# Nanobody mutations against Immunity protein 53

The target is Immunity protein 53 from Hyphomicrobiales, possibly a single domain of it.

Target sequence: MDLRWSINLLEDGAVVTQDGEYLGTWGIDESDAIYEFTPDGAADPLLCSGFVKFLCDHIKQWHSQQQSGGA

Starting nanobody, numbered sequentially along the chain: QVQLVESGGGLVQAGGSLRLACIASGRTISNFNVAWFRQAPGKEREFVAAIARNAGGTYYGESVKGRFTISRDNAKNTVYLQMNRLKPEDTAVYFCAADDDFVMYVGDSDGFEFWGQGTQVTVSS

A model of the two together, with the target as the first chain:
Amino acid sequence: MDLRWSINLLEDGAVVTQDGEYLGTWGIDESDAIYEFTPDGAADPLLCSGFVKFLCDHIKQWHSQQQSGGA
Amino acid sequence: QVQLVESGGGLVQAGGSLRLACIASGRTISNFNVAWFRQAPGKEREFVAAIARNAGGTYYGESVKGRFTISRDNAKNTVYLQMNRLKPEDTAVYFCAADDDFVMYVGDSDGFEFWGQGTQVTVSS
């Protein structure tokens, strides 16, 4: 497994961090125009975008907020 | 800079229908992710429905799936929420929200920058 970036979208639909932490799934909506991210354990997508780069940036931001949410 | 004004709220009997409109001015609504949220007294704000910018996927809260439909009419610069088979539990102030990020936060009110003032929907039993 080559985990090249902070957020990696794997061929099997997995979303993993560079350290191998599983965050959830990704997919493409019915129109084949919108990429979607669904956190592990969620019933519905949290984030969507027509741009994979921006989607991954927001997944990273979301994950960072989850880890620092002690405030 | 976009301004949003909601309309179409009111009093309706259970089982009835209402159509809410979110009318945008200043900028073209198709360039925004748009969502409806609702808040009943003493409760947290709840996600209702969203439509992504441009080509637009649509997303719904679990409590309204199959009953509510979000749509966009670019010619009128308006996003609609068609609410069918209304229940007393749907009673709330309904807010339209918009954001121009290329990534839409589905169901998270913190992801939306621009907000309307809200319109009251009251469903009587």

Nothing here was measured in a lab: every structure and every outcome is a computational prediction.

## Trial 1: N31D+F102S+Y105I

With N31D in the binder's CDR1 loop and F102S+Y105I in CDR3, predicted binding is weaker. Neither this variant nor the starting design docks convincingly, so contacts cannot explain the difference. The start remains the template, the best design so far.

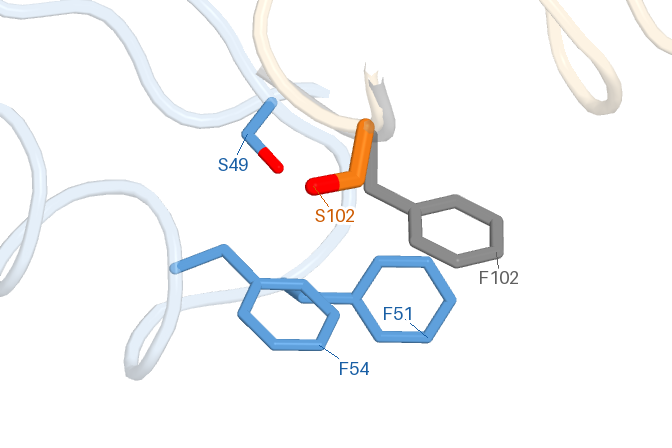
F102S near target Ser49, Phe51 and Phe54, with the old side chain gray, the new one orange and target residues blue. Here and below, any dashes link polar atoms that lie close in one sampled model; some don't hold up in repeat predictions, and the text doesn't count them.

## Trial 2: Y59N+F102G+Y105F

Pairing Y59N in CDR2 with F102G+Y105F underperforms in silico. Two aromatic rings are removed, but without a reliable pose, no single mutation can be blamed.

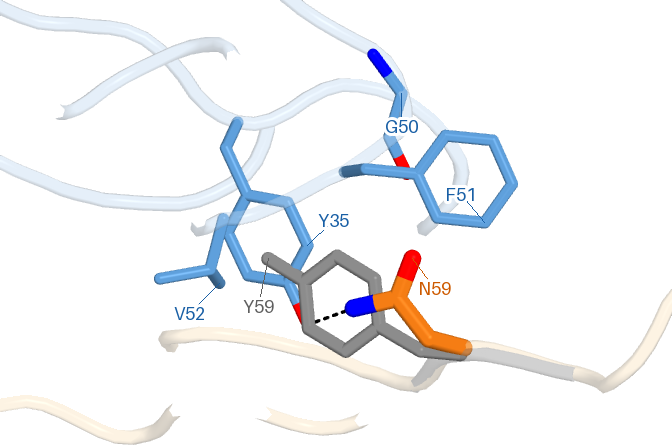
Y59N with target Tyr35, Gly50, Phe51 and Val52, the old binder superimposed on the new pose.

## Trial 3: V103S

V103S is predicted to weaken binding. A small polar side chain replaces a hydrophobic one in CDR3, which may cost useful packing, though the binder's placement remains uncertain.

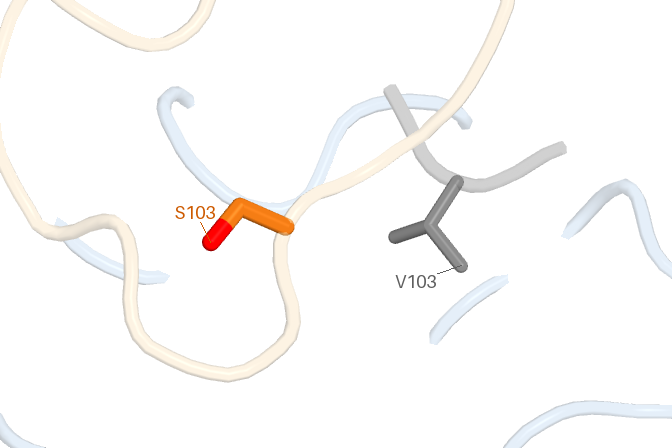
V103S, with the old binder superimposed on the new pose and no target residue close enough to draw.

## Trial 4: F102L

Predicted binding is weaker with F102L. Leucine is still hydrophobic, so the ring's size or flatness may matter, but there are no dependable contacts to confirm this.

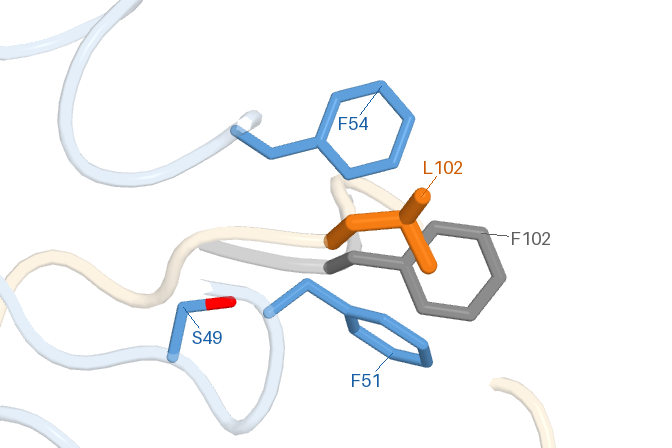
F102L beside target Ser49, Phe51 and Phe54.

## Trial 5: V106L

The CDR3 mutation V106L underperforms in silico. Leucine adds a carbon and moves the branch point away from the backbone. The complex stays ill-defined, and the template is unchanged.

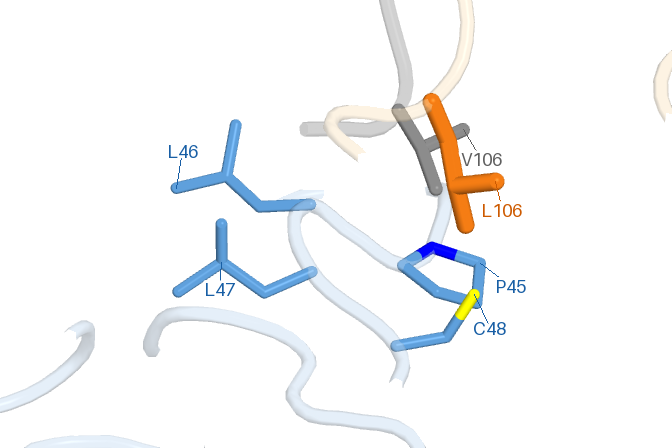
V106L beside target Pro45, Leu46, Leu47 and Cys48.

## Trial 6: V106I

V106I is predicted to strengthen binding greatly, and becomes the template. A well-defined complex appears, with binder Ile106 resting against target Pro45, Leu46 and Cys48 and forming a backbone-to-backbone hydrogen bond with Leu46.

Like valine, isoleucine branches at the beta carbon, which favors an extended backbone. Like leucine, it has one more carbon to bury. Pairing with this target strand plausibly takes both features.

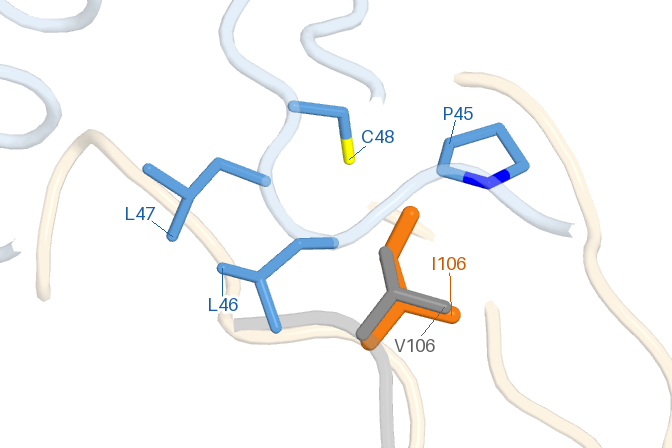
V106I beside target Pro45, Leu46, Leu47 and Cys48.

## Trial 7: F102Y+V103I+Y105M

With F102Y+V103I+Y105M, predicted binding is much weaker. Binder Tyr102 keeps phenylalanine's backbone hydrogen bond to target Ser49 and its packing on Phe51 and Phe54. Binder Ile103 gains target Leu55 but loses Ser49 and Phe54, while Met105 holds Leu47 and loses His58.

Elsewhere, binder Ala52 settles against target Ile34, and binder Asp101 loses its hydrogen bond to target His58. CDR3 may fit the target's helix less well, though the three effects cannot be separated.

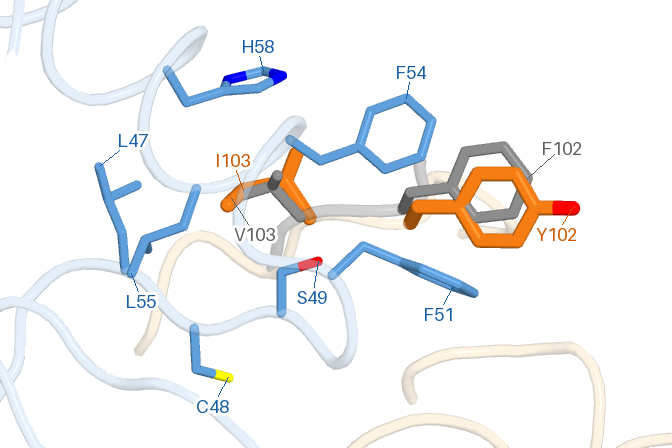
V103I and F102Y among target Leu47, Ser49, Phe51, Phe54, Leu55 and His58.

## Trial 8: A52E+F102K+V103I

A52E+F102K+V103I underperforms badly in silico, and no reliable pose survives. In the template, CDR2's Ala52 only grazes target Ile34 and Cys48, while binder Phe102 and Val103 both lean on target Phe54. Placing charges beside these nonpolar surfaces is a likely cost, although V103I may also contribute.

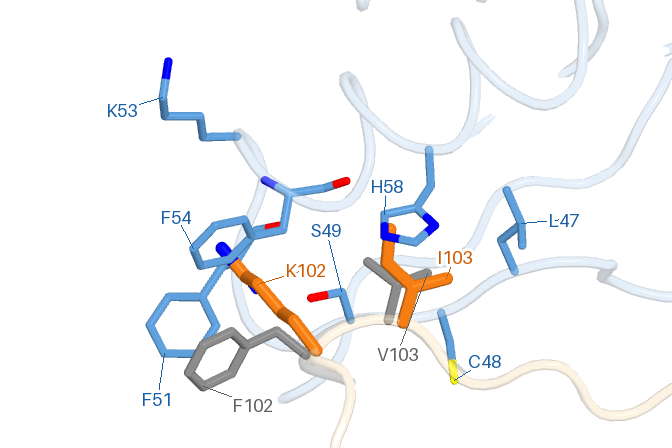
V103I and F102K superimposed on the template's pose, near target Leu47, Phe51, Lys53, Phe54 and His58.

## Trial 9: Y105R

Y105R is predicted to strengthen binding and joins the template. Binder Tyr105 touched target Leu47 and His58; arginine keeps only Leu47, which its long aliphatic stem can cover. Its neighbors gain, as binder Val103 reaches target Leu55 and Ile106 reaches Leu47. No salt bridge appears, so the benefit may come from letting the loop settle more closely.

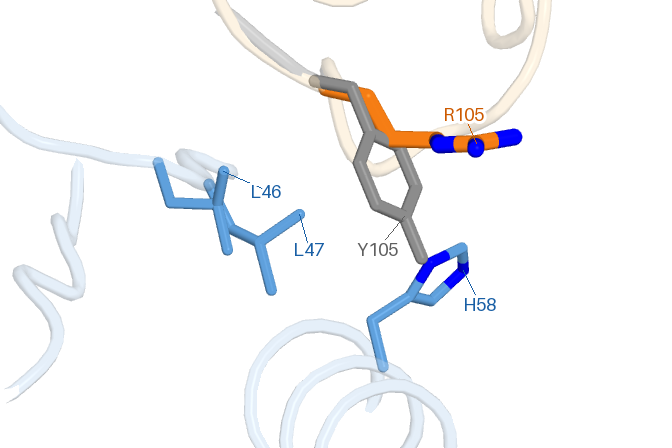
Y105R beside target Leu46, Leu47 and His58.

## Trial 10: T58E+Y59W+F102L

Predicted binding is far weaker with T58E+Y59W+F102L, and the docking becomes uncertain. Binder Thr58 had no consistent contact, but Tyr59 hydrogen-bonded to target Glu36 and packed on Glu36 and Cys48. Tryptophan is bulkier and lacks that hydroxyl, while Leu102 removes the ring that met target Phe51 and Phe54. Either loss could matter, as could the added charge.

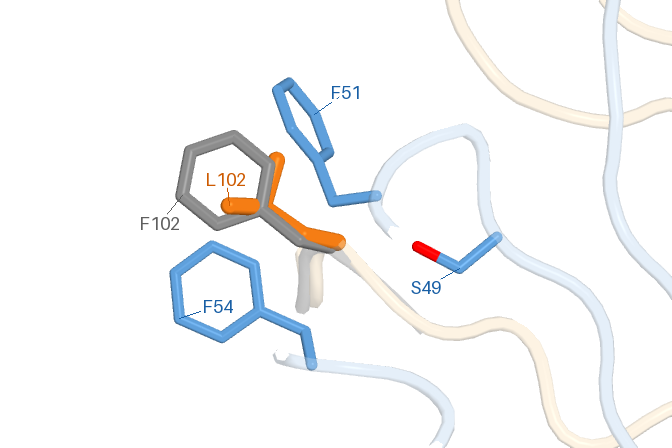
F102L beside target Ser49, Phe51 and Phe54.

## Trial 11: G56K+Y59R+R105Y

G56K+Y59R+R105Y is predicted to weaken binding sharply. Binder Arg59 trades tyrosine's hydrogen bond and packing for salt bridges with target Asp32 and Glu36. Lys56 finds no steady partner where glycine brushed target Asp32 and Ile34, and the restored Tyr105 lies against target Leu46 and Leu47.

The framework also loses touch with target Asp44, giving up both a salt bridge from binder Lys65 and an unfavorable approach by Glu62. The new charge pairs apparently fail to offset the combined losses.

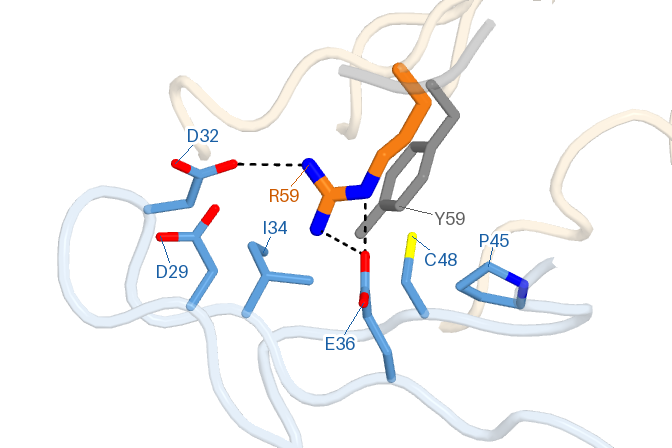
Y59R among target Asp29, Asp32, Ile34, Glu36, Pro45 and Cys48.

## Trial 12: I106M

I106M underperforms heavily in silico, leaving no convincing complex. Binder Ile106 covered the target from Pro45 to Cys48 and paired with Leu46's backbone. Methionine is hydrophobic but flexible and unbranched, supporting the inference that this position depends on shape.

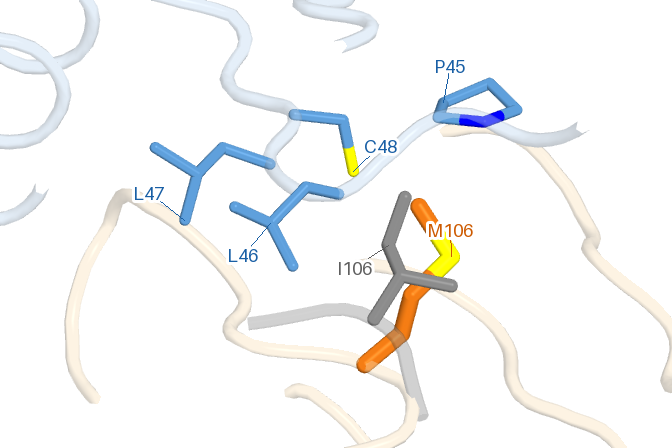
I106M superimposed on the template's pose, beside target Pro45, Leu46, Leu47 and Cys48.

## Trial 13: G56D+G57A+E113G

With G56D+G57A in CDR2 and E113G in CDR3, predicted binding is stronger, and all three enter the template. The two glycines only skimmed target Asp32 and Ile34. Binder Asp56 and Ala57 now each make a backbone hydrogen bond to Asp32, and binder Ala57 and Ala55 pack on Ile34.

Replacing glycines may steady the loop enough to tolerate Asp56's negative charge near target Asp32. Position 113 has no lasting contact before or after, and no mutation can be credited individually.

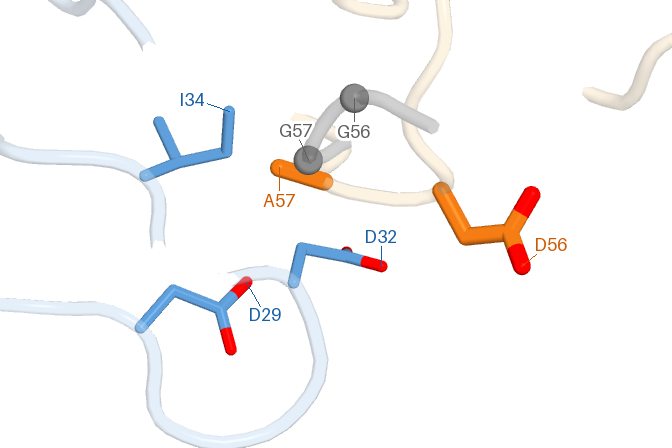
G57A and G56D beside target Asp29, Asp32 and Ile34.

## Trial 14: Y59R

On its own, Y59R is predicted to weaken binding greatly. Arginine forms salt bridges with target Asp29 and Glu36 but gives up tyrosine's packing on Glu36, Pro45 and Cys48. Binder Glu62 and Lys65 again lose their contacts with target Asp44. Exposed salt bridges compete with water, and here they seem worth less than a well-seated ring.

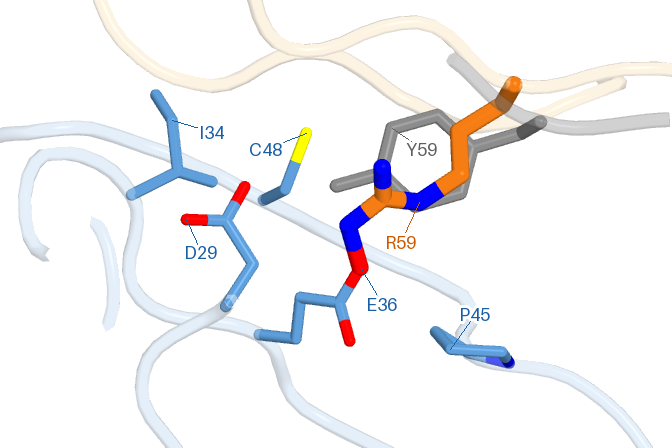
Y59R among target Asp29, Ile34, Glu36, Pro45 and Cys48.

## Trial 15: A55S+M104Q+I106L

Predicted binding is much weaker with A55S+M104Q+I106L, and the pose is no longer trustworthy. Binder Ala55 lay against target Asp32 and Ile34, while Met104 packed on target Cys48 and paired with its backbone. Both become more polar, and position 106 loses its beta branch. The leucine is a suspect, given trial 5, but is not isolated here.

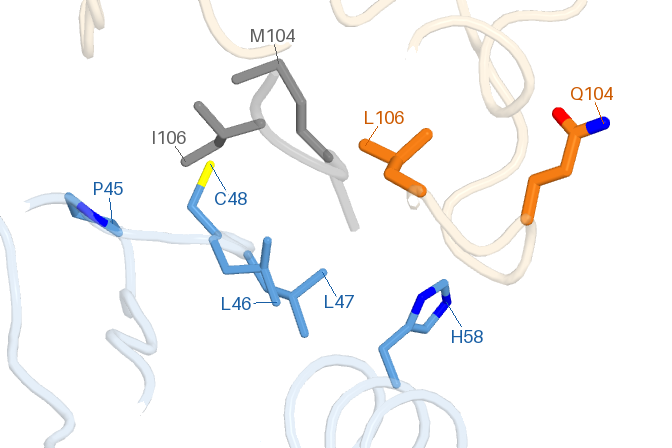
I106L and M104Q superimposed on the template's pose, near target Pro45, Leu46, Leu47, Cys48 and His58.

## Trial 16: A57G+I106V+G113E

A57G+I106V+G113E, which restores three starting residues, underperforms by a wide margin in silico and has no clear docking. It removes the binder's Ala57 methyl from target Ile34 and shortens the side chain covering target Pro45 to Cys48. Since Gly57 and Glu113 were present in earlier well-docked templates, Val106 is the likeliest cause.

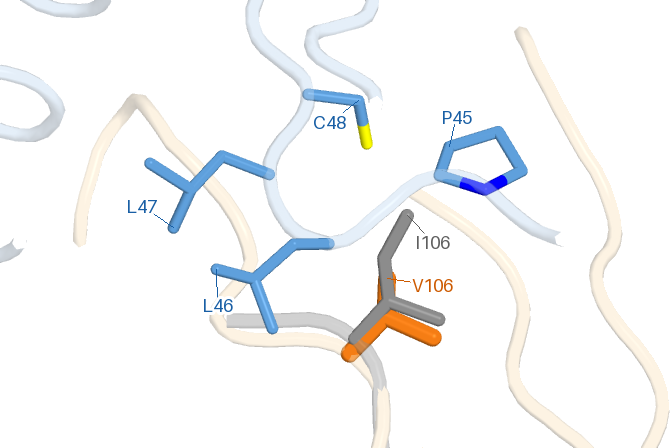
I106V superimposed on the template's pose, beside target Pro45, Leu46, Leu47 and Cys48.

## Trial 17: V103F

V103F is predicted to weaken binding severely, with no dependable pose. Binder Val103 nestled among target Leu47, Ser49, Phe54, Leu55 and His58. A phenyl ring is probably too large for that hollow.

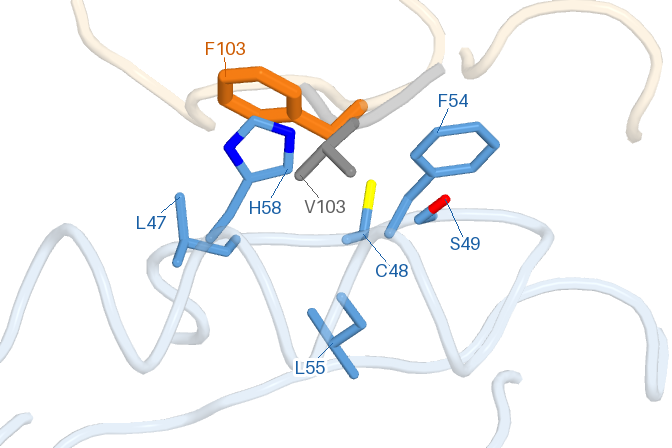
V103F among target Leu47, Cys48, Ser49, Phe54, Leu55 and His58.

## Trial 18: Y59S

With Y59S, predicted binding is far weaker and the complex loses definition. Serine retains a hydroxyl but is probably too short to reach target Glu36, and it has no ring to lay against Pro45 and Cys48.

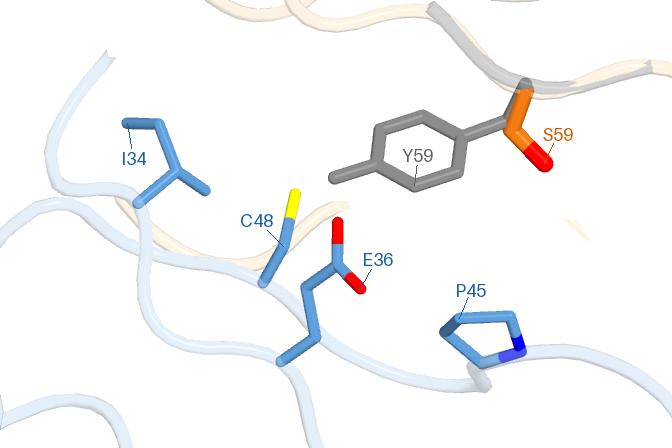
Y59S superimposed on the template's pose, near target Ile34, Glu36, Pro45 and Cys48.

## Trial 19: D101Y

D101Y strongly underperforms in silico, again without a settled pose. Binder Asp101 hydrogen-bonded to target His58. A bulky, neutral tyrosine probably cannot reproduce that geometry and may also disturb the shape of CDR3.

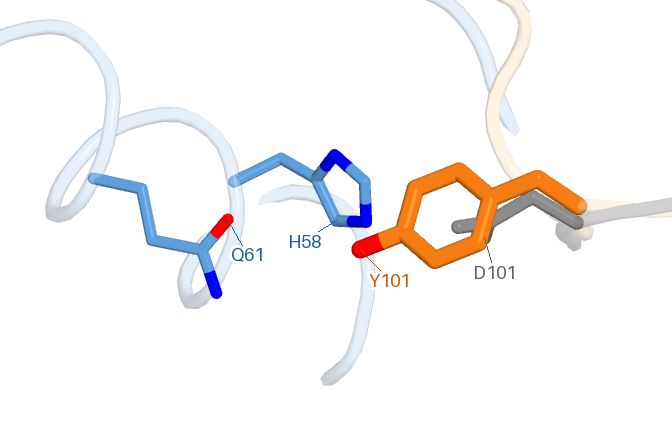
D101Y superimposed on the template's pose, near target His58 and Gln61.

## The best design

The template from trial 13, carrying G56D+G57A+Y105R+I106V's reverse, V106I, along with E113G, is the best overall. It has a well-defined modelled interface, and its predicted binding is much stronger than the start's.

Final sequence: QVQLVESGGGLVQAGGSLRLACIASGRTISNFNVAWFRQAPGKEREFVAAIARNADATYYGESVKGRFTISRDNAKNTVYLQMNRLKPEDTAVYFCAADDDFVMRIGDSDGFGFWGQGTQVTVSS

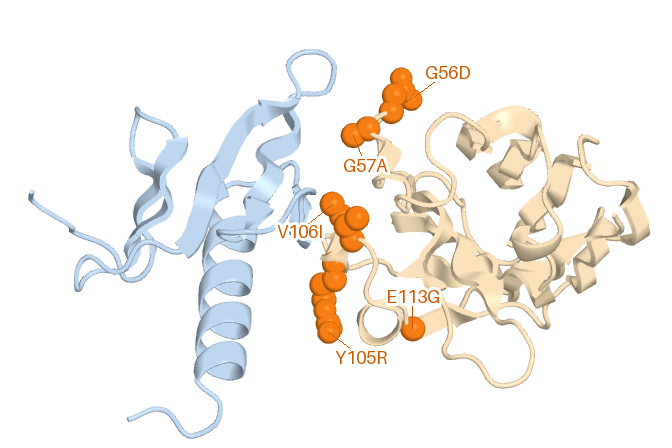
The final complex, with the target pale blue, the binder pale orange and side chains that differ from the start as orange spheres.

## What this target wants from a binder

The predictions favor a CDR3 that runs along the target's strand from Leu46 to Ser49, held by backbone hydrogen bonds from binder positions 102, 104 and 106. Position 106 needs isoleucine, which outperforms valine, leucine and methionine in silico. Toward the target's helix, the models favor phenylalanine at 102, a compact valine at 103 and aspartate at 101 for target His58. Arginine is preferred to tyrosine at 105, while Met104 covers target Cys48 but was never varied alone.

In CDR2, the predictions favor Tyr59, which both packs and hydrogen-bonds at target Glu36. Binder Ala55, Asp56 and Ala57 fit against target Asp32 and Ile34, though their separate contributions are unresolved. Framework Lys65 adds a salt bridge to target Asp44.

The predictions argue against a bulky ring at 101 or 103, a polar serine at 103, and removing the rings at 59 or 102. They also discourage trading close packing for salt bridges simply because the target's surface is acidic.